# Mutating a minibinder against an archaeal acetolactate synthase small subunit

Target, the acetolactate synthase small subunit (possibly one domain of it): MSSNGMHVIVTLVEDKPGVLFKVTSLIRRRNFNIATITVGSTEQEGISRMTFTIYGQEEELRQVVYQLDKLVEVISIVSMKPENMVIRELALIKMVMPNNGLQTEVIEKINRYRGHVVDMTPRTITVELVDTPEKIDSFIREIGKINIVEIARTGITAVVKGAEPTIKEVGVNG

Starting binder: GDSLEERIEKAQKKARAFFDKNGLSEQYQAVALDAIEMAIEDSDDDDDIDVDDGFFSVANVTIYPSPNHVTVRFNNAPAS

Predicted starting complex, target first:
């Protein structure tokens, strides 16, 4: 039986013209529901780390990973379930400051989620939350959409749990 | 109206200006521009563009650039 759950793909790619397009286009052609794509530099010059959050069939995912792994510009690639990774996302959430005696409840909710207040006006409070997407979603749900002015989310970054790196980089022994 | 190619070029031109302003490298711009193309290809709606401090959105995609990092988020509906 196939799983349509969330999958995280982490890949190291060469920073050559067209490589990032090639990787993204291959995933797109398989009609996965891509939620986020995060790309950033690494400590190794000329190498970028891409993190994809996708939903889809596990069998199709394995084929995509296999095809990506064959690209000469793809240095390393892994696909993992979220439970095997340390996953974080940053969200900035601007919400209405209640004026009906419920201000303490809002502050208590922010503290329970270990959020940091980064701006406050008489009418609004803005919170930085760094946690899993599920915890951020839970906070948003608990506050209620009617009380939220705006949300900005970065998408996830992830590393595998345990002592080993998520993927081995070229020329690195670990 | 505009062809699909013209719609994509119009959105990507505006996106490049925004990415340059935010210092996003060409290779990371390439990822974001491809995501914009994908979003417009799948869209039945007008390609309304929303540019703010820190993000660019069109159709169902929002892009959050920074000098060494880019995040692309796809939504089921166009970002406001």
């Amino acid at each position: 039986m196939s799983s349509n759950g969330m999958h995280v793909i982490v890949t190291l790619v060469e920073d050559k013209p067209g490589v990032l397009f090639k990787v993204t286009s291959l995933i797109r052609r398989r009609n996965f529901n891509i939620a986020t794509i995060t790309v950033g530099s690494t400590e190794q010059e000329g190498i970028s780390r891409m993190t994809f959050t996708i939903y889809g069939q596990e069998e199709e995912l394995r084929q995509v990973v296999y095809q990506l792994d064959k690209l000469v510009e793809v240095i390393s690639i892994v696909s993992m379930k979220p439970e095997n990774m340390v996953i974080r996302e940053l969200a900035l959430i601007k919400m209405v400051m209640p004026n009906n005696g419920l201000q303490t409840e809002v502050i208590e909710k922010i503290n329970r989620y270990r959020g940091h207040v980064v701006d406050m006006t008489p009418r609004t409070i803005t919170v930085e939350l760094v946690d899993t997407p599920e915890k951020i979603d839970s906070f948003i749900r608990e506050i209620g959409k009617i009380n939220i002015v705006e949300i900005a989310r970065t998408g996830i970054t992830a590393v595998v749990k345990g002592a080993e790196p998520t993927i081995k980089e070229v020329g690195v022994n670990g | 109206g505009d062809s699909l190619e013209e719609r994509i070029e119009k959105a990507q031109k505006k996106a490049r200006a925004f990415f340059d302003k935010n210092g996003l490298s060409e290779q990371y711009q390439a990822v974001a521009l491809d995501a914009i193309e994908m979003a417009i290809e799948d869209s039945d709606d007008d390609d309304d563009i929303d540019v703010d401090d820190g993000f660019f959105s069109v159709a169902n995609v929002t892009i959050y650039p920074s000098p060494n990092h880019v995040t692309v988020r796809f939504n089921n509906a166009p970002a406001s």

All structures and effects on binding described here were computed, not measured in an experiment.

## Mutant 1: E to K at position 41, H to L at position 69

Predicted binding was reduced, and the starting binder remained the parent. Binder H69, on strand 4, had packed against target T38, while E41, on helix 2, had no stable partner. The mutant could not be placed reliably on the target, leaving the cause unclear.

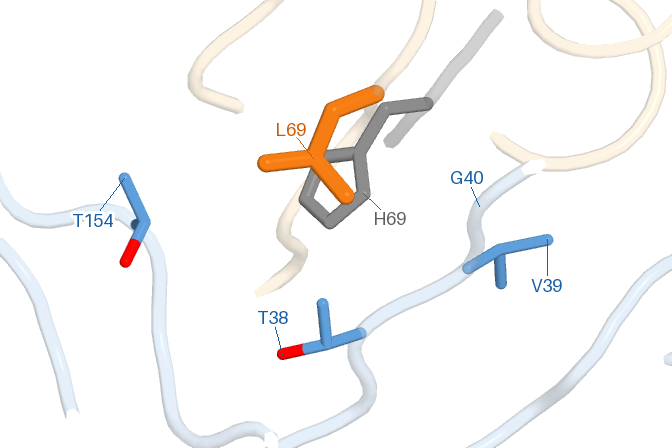
H to L at position 69 near target T38 and V39, with the old side chain gray, the new one orange and target residues blue. The close-ups each come from a single predicted structure, whose polar contacts are dashed; the text counts only contacts that most of the models share.

## Mutant 2: M to L at position 38, F to T at position 74

The calculation disfavored this pair, which was dropped. Binder M38 had rested on target T24, and F74 on target I34 and I37. No dependable binding mode emerged, perhaps because threonine is too small and polar to cover those isoleucines.

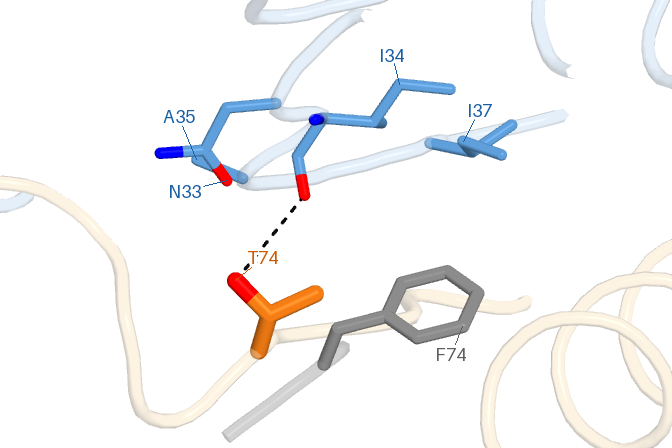
F to T at position 74, with target I34, A35 and I37.

## Mutant 3: Q to K at position 27, T to R at position 71

These mutations were expected to hurt binding and were not kept. Binder Q27 had touched target D15, and T71 had hydrogen-bonded to target T38 and the T154 backbone. The mutant's placement was uncertain, but a long arginine may fit poorly where a short hydroxyl side chain sat.

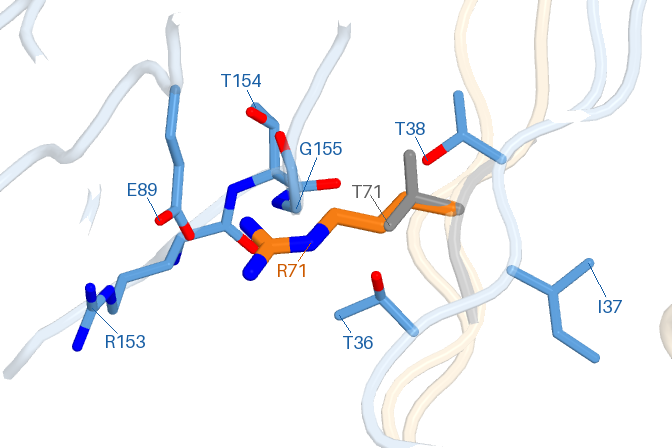
T to R at position 71, overlaid on the parent's pose, with target T38, R153 and T154.

## Mutant 4: D to E at position 34, V to M at position 72, F to A at position 74

Predicted affinity fell, so the parent stayed. Binder D34 had lain against target F21, and V72 had paired backbones with target I37. The mutant had no trustworthy pose. Losing the binder's F74 ring was again a plausible cause, though not an isolated one.

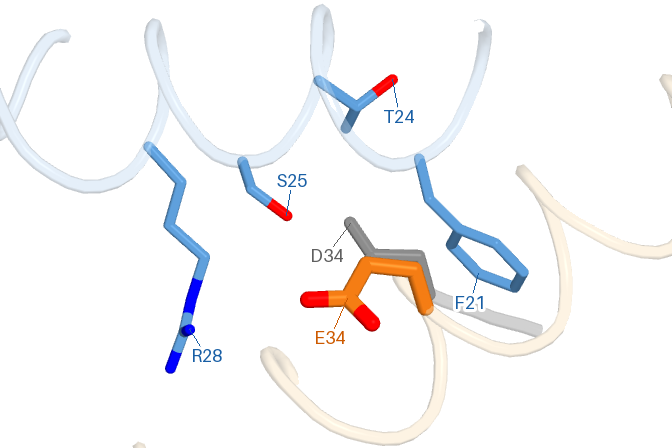
D to E at position 34, overlaid on the parent's pose, with target F21, T24 and R28.

## Mutant 5: H to S at position 69, V to I at position 72

Predicted binding improved, and this mutant became the parent. Binder I72 kept the backbone hydrogen bond to target I37; like valine, isoleucine is β-branched and suits a strand. Binder S69 only grazed target V39 and G40, giving up histidine's packing on T38. Binder Y28 and V70 also lost interactions, so the contacts did not explain the gain.

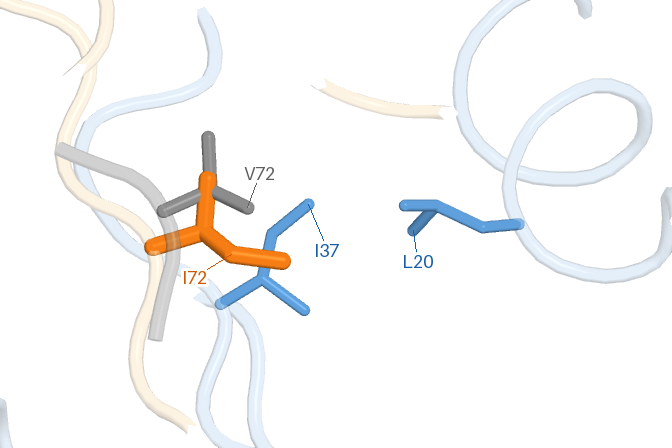
V to I at position 72, with target L20 and I37.

## Mutant 6: Y to F at position 64, T to S at position 71, P to E at position 78

The calculation favored all three together, and they were carried forward. On binder strand 3, Y64 had packed on target R153, whereas F64 also reached A152 and T154. Shedding the hydroxyl may have let the ring settle closer. Binder S71 kept the hydrogen bond to target T38 and switched its backbone partner from T154 to G155. In a binder loop, E78 touched target Y55 as proline had. Elsewhere, binder F55 gained packing on target A152.

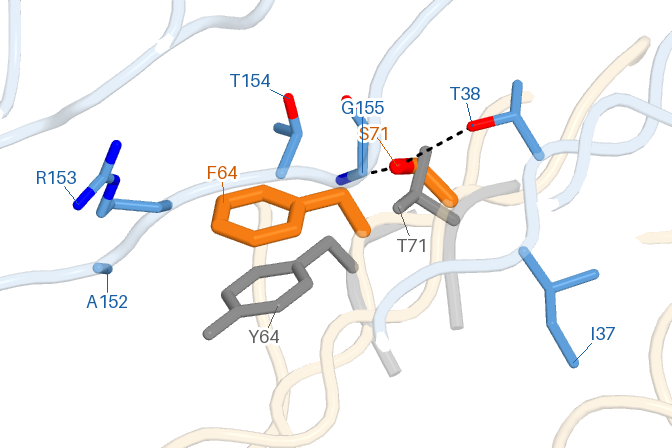
T to S at position 71 and Y to F at position 64, with target T38 and A152 through G155.

## Mutant 7: D to L at position 34, G to S at position 54

This pair was expected to enhance affinity greatly and gave the next parent. On helix 2, binder D34 had contacted only target F21, but L34 packed against F21, T24, S25 and R28 of the target helix. Burying leucine avoids the cost of stripping water from a carboxylate. Binder E37 and E41 also formed salt bridges with target R28, and A30 met target F21. Binder loop residue S54 merely brushed target L92, so leucine was the likelier contributor, although it was not tested alone.

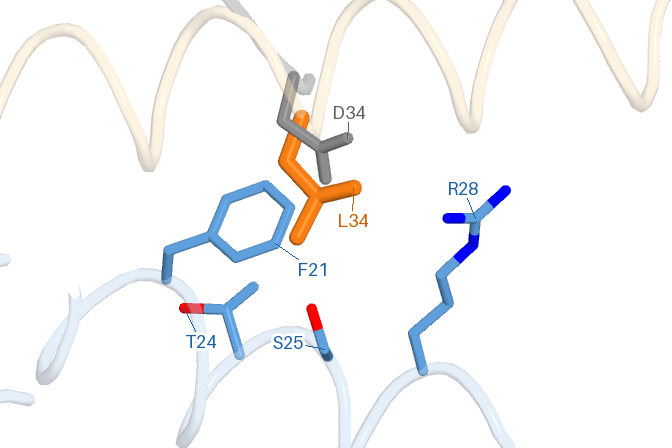
D to L at position 34, with target F21, T24, S25 and R28.

## Mutant 8: E to K at position 41, F to Q at position 55

Predicted binding dropped sharply, and the mutant was discarded. Binder K41 put a positive charge beside target R28, where glutamate had made a salt bridge. Binder Q55 lost phenylalanine's packing on target A152 and scarcely reached I151. Both charge repulsion and lost nonpolar contact probably contributed.

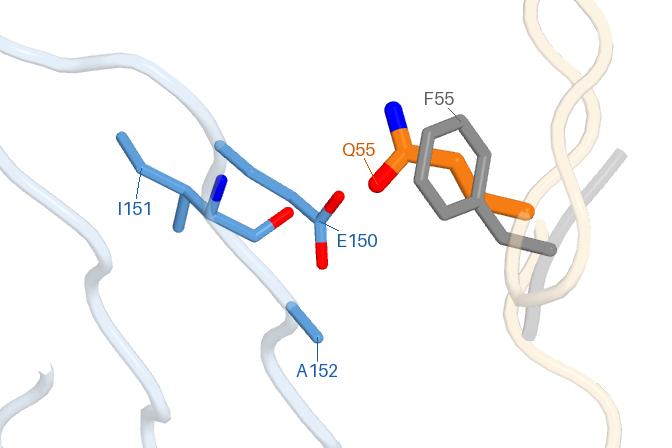
F to Q at position 55, with target E150, I151 and A152.

## Mutant 9: E to S at position 78, S to I at position 80

Predicted binding was essentially unchanged, and the parent was retained. Binder E78 and S78 both only skimmed target Y55, and neither residue at position 80 made lasting contact. The binder's tail appeared to contribute little.

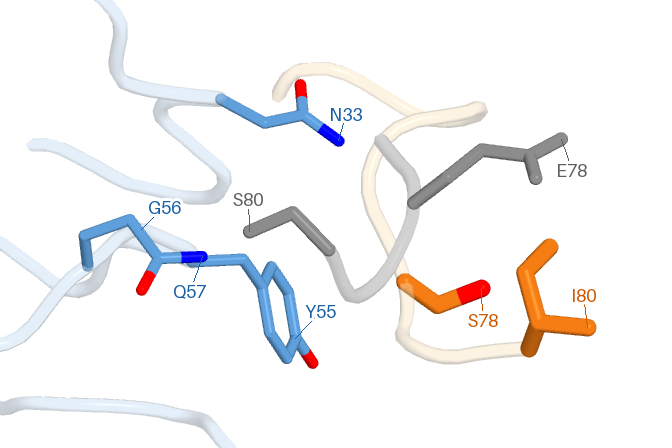
E to S at position 78 and S to I at position 80, with target N33 and Y55.

## Mutant 10: S to D at position 71, F to W at position 74

The calculation strongly disfavored this mutant, which was set aside without a credible pose. Binder S71 had hydrogen-bonded to target T38 and G155, and F74 had covered target I34, A35 and I37. Aspartate's charge or tryptophan's bulk could have disrupted the strand pairing.

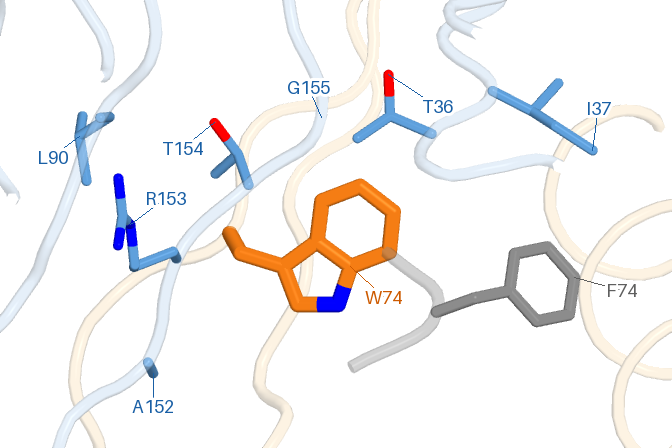
F to W at position 74, overlaid on the parent's pose, with target T36, I37 and R153.

## Mutant 11: A to F at position 30, M to Q at position 38, R to M at position 73

A large loss of affinity was predicted, and none was kept. Binder A30 had packed on target F21, M38 on target R28, and R73 had formed a salt bridge with target E89. Methionine cannot make that bridge, and phenylalanine might crowd target F21, but no reliable pose was available to distinguish these explanations.

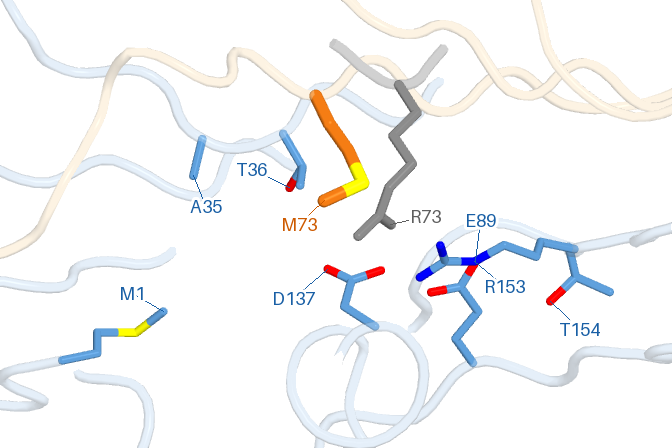
R to M at position 73, with target T36, E89 and R153.

## Mutant 12: Y to L at position 28, S to D at position 80

These mutations were expected to hurt considerably, so the parent stood. Binder Y28 had packed on target L20, V39, G40 and S48, hydrogen-bonding to S48 and the G40 and S41 backbone. L28, lacking both ring and hydroxyl, retained only the packing on target V39. Since binder position 80 stayed out of contact, losing tyrosine was the probable cause.

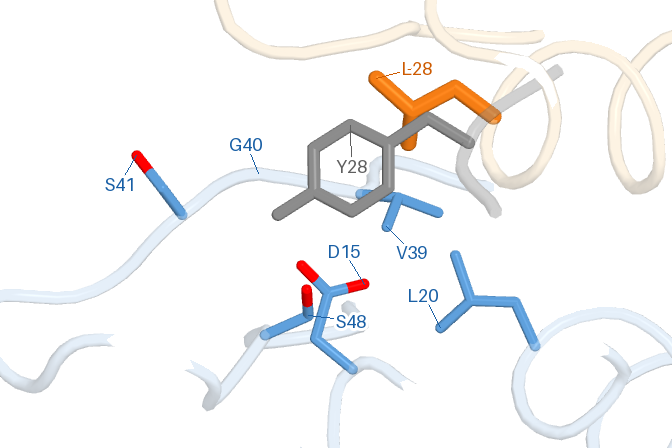
Y to L at position 28, with target L20, V39, G40, S41 and S48.

## Mutant 13: F to L at position 55, F to Y at position 64

Predicted binding was reduced, and both phenylalanines were retained. Binder L55 no longer reached target A152, while Y64 touched only R153, losing A152 and T154. Binder S71 also lost its hydrogen bond to target T38. As with mutant 6, the patch seemed to prefer unsubstituted rings.

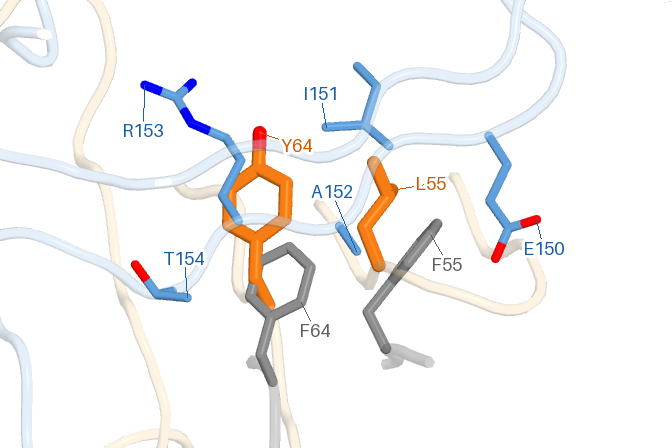
F to Y at position 64 and F to L at position 55, with target A152, R153 and T154.

## Mutant 14: S to Q at position 71, A to I at position 79

The pair was heavily disfavored by the calculation and was dropped. Binder Q71 traded serine's hydrogen bonds to target T38 and G155 for one to T154, and binder R73 lost its bond to the T154 backbone. Binder I79 packed more fully on target Y55 than alanine had. The longer glutamine presumably upset a network suited to a short side chain.

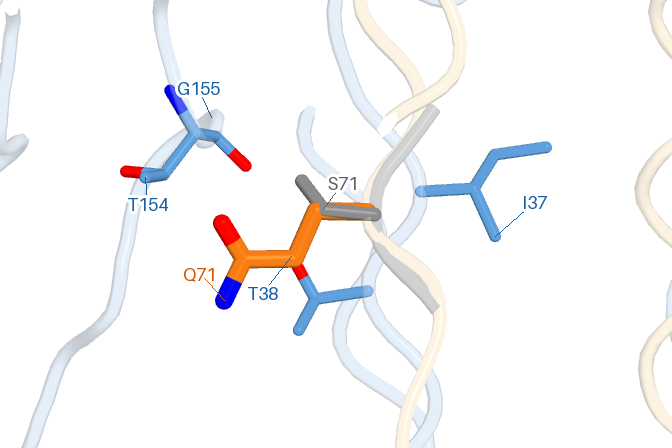
S to Q at position 71, with target T38, T154 and G155.

## Mutant 15: L to H at position 34, R to Y at position 73, E to N at position 78

Expected affinity fell steeply, and the parent was kept. The binder shifted, and its H34 hydrogen-bonded to target T24 but lost leucine's packing on S25 and R28. Binder Y73 hydrogen-bonded to target E89 and R153 in place of the E89 salt bridge, and N78 lost touch with the target. New hydrogen bonds apparently could not replace the packing and charge pairing.

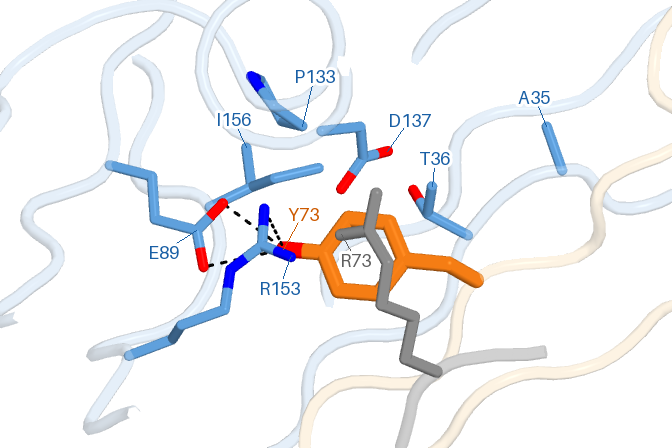
R to Y at position 73, with target T36, E89, P133 and R153.

## Mutant 16: N to L at position 68, S to N at position 69, E to N at position 78

Predicted binding was much reduced, and this mutant too was discarded. Binder N68 had paired backbones with target S41, while S69 and E78 had made only slight contacts. No convincing pose was found. Asparagine adopts turn conformations that leucine resists, so the loop entering binder strand 4 may have been distorted.

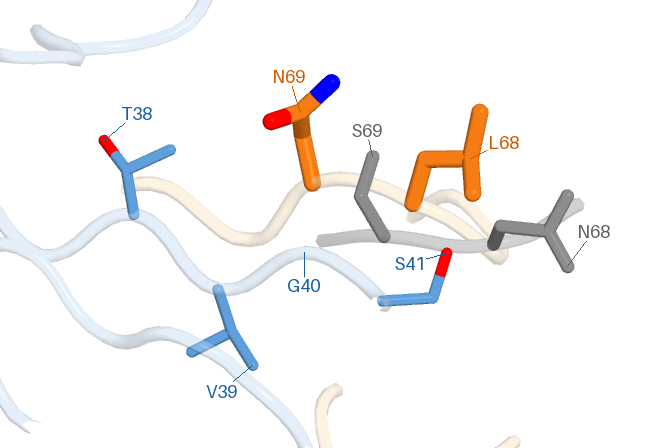
N to L at position 68 and S to N at position 69, with target T38 through S41.

## Mutant 17: S to E at position 71, E to Q at position 78

The calculation weighed heavily against these mutations, leaving the parent in place. The binder moved, and its E71 hydrogen-bonded to target H116 instead of T38 and G155. Binder Q78 made no steady contact. Glutamate was probably too long and too charged for the serine's site.

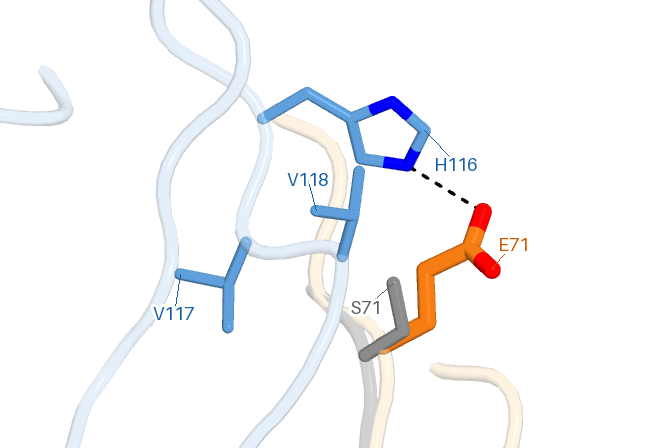
S to E at position 71, with the parent overlaid on the new pose, beside target H116, V117 and V118.

## The final design

Mutant 7 was the best overall, combining the mutations of mutants 5, 6 and 7. Its modelled interface was confident, and its predicted binding far exceeded the starting binder's.

Final binder: GDSLEERIEKAQKKARAFFDKNGLSEQYQAVALLAIEMAIEDSDDDDDIDVDDSFFSVANVTIFPSPNSVSIRFNNAEAS

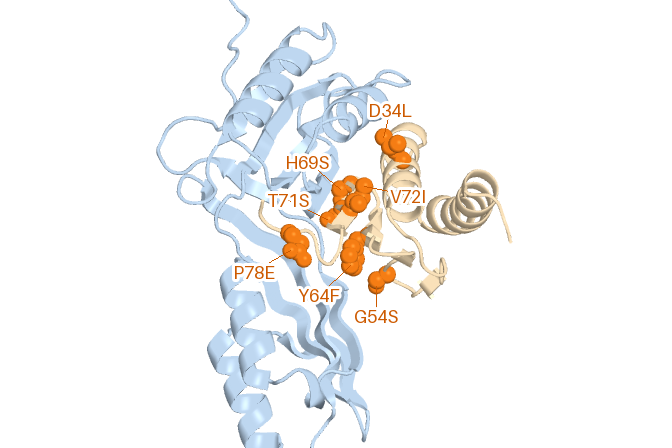
The final complex, with the target pale blue, the binder pale orange and side chains that differ from the start as orange spheres.

## What this target wants from a binder

The predictions favored a binder strand paired with the target strand through backbone hydrogen bonds, from binder positions 68, 70, 72 and 74 to target S41, V39, I37 and A35. Along it, they preferred a small hydroxyl side chain at binder position 71, arginine at 73 facing target E89, and phenylalanine at 74 over target I34 and I37.

On the binder helix, they favored tyrosine at 28 for both packing and hydrogen bonding, leucine at 34 against target F21 and its helix, and glutamates at 37 and 41 beside target R28. Binder phenylalanines at 55 and 64 suited the patch around target A152.

The calculation disfavored mutants with long or charged residues at binder position 71, lysine at 41, polar residues in place of L34, or replacements for Y28, N68, R73 or F74. Because mutations always came in groups, each of these preferences remained an inference.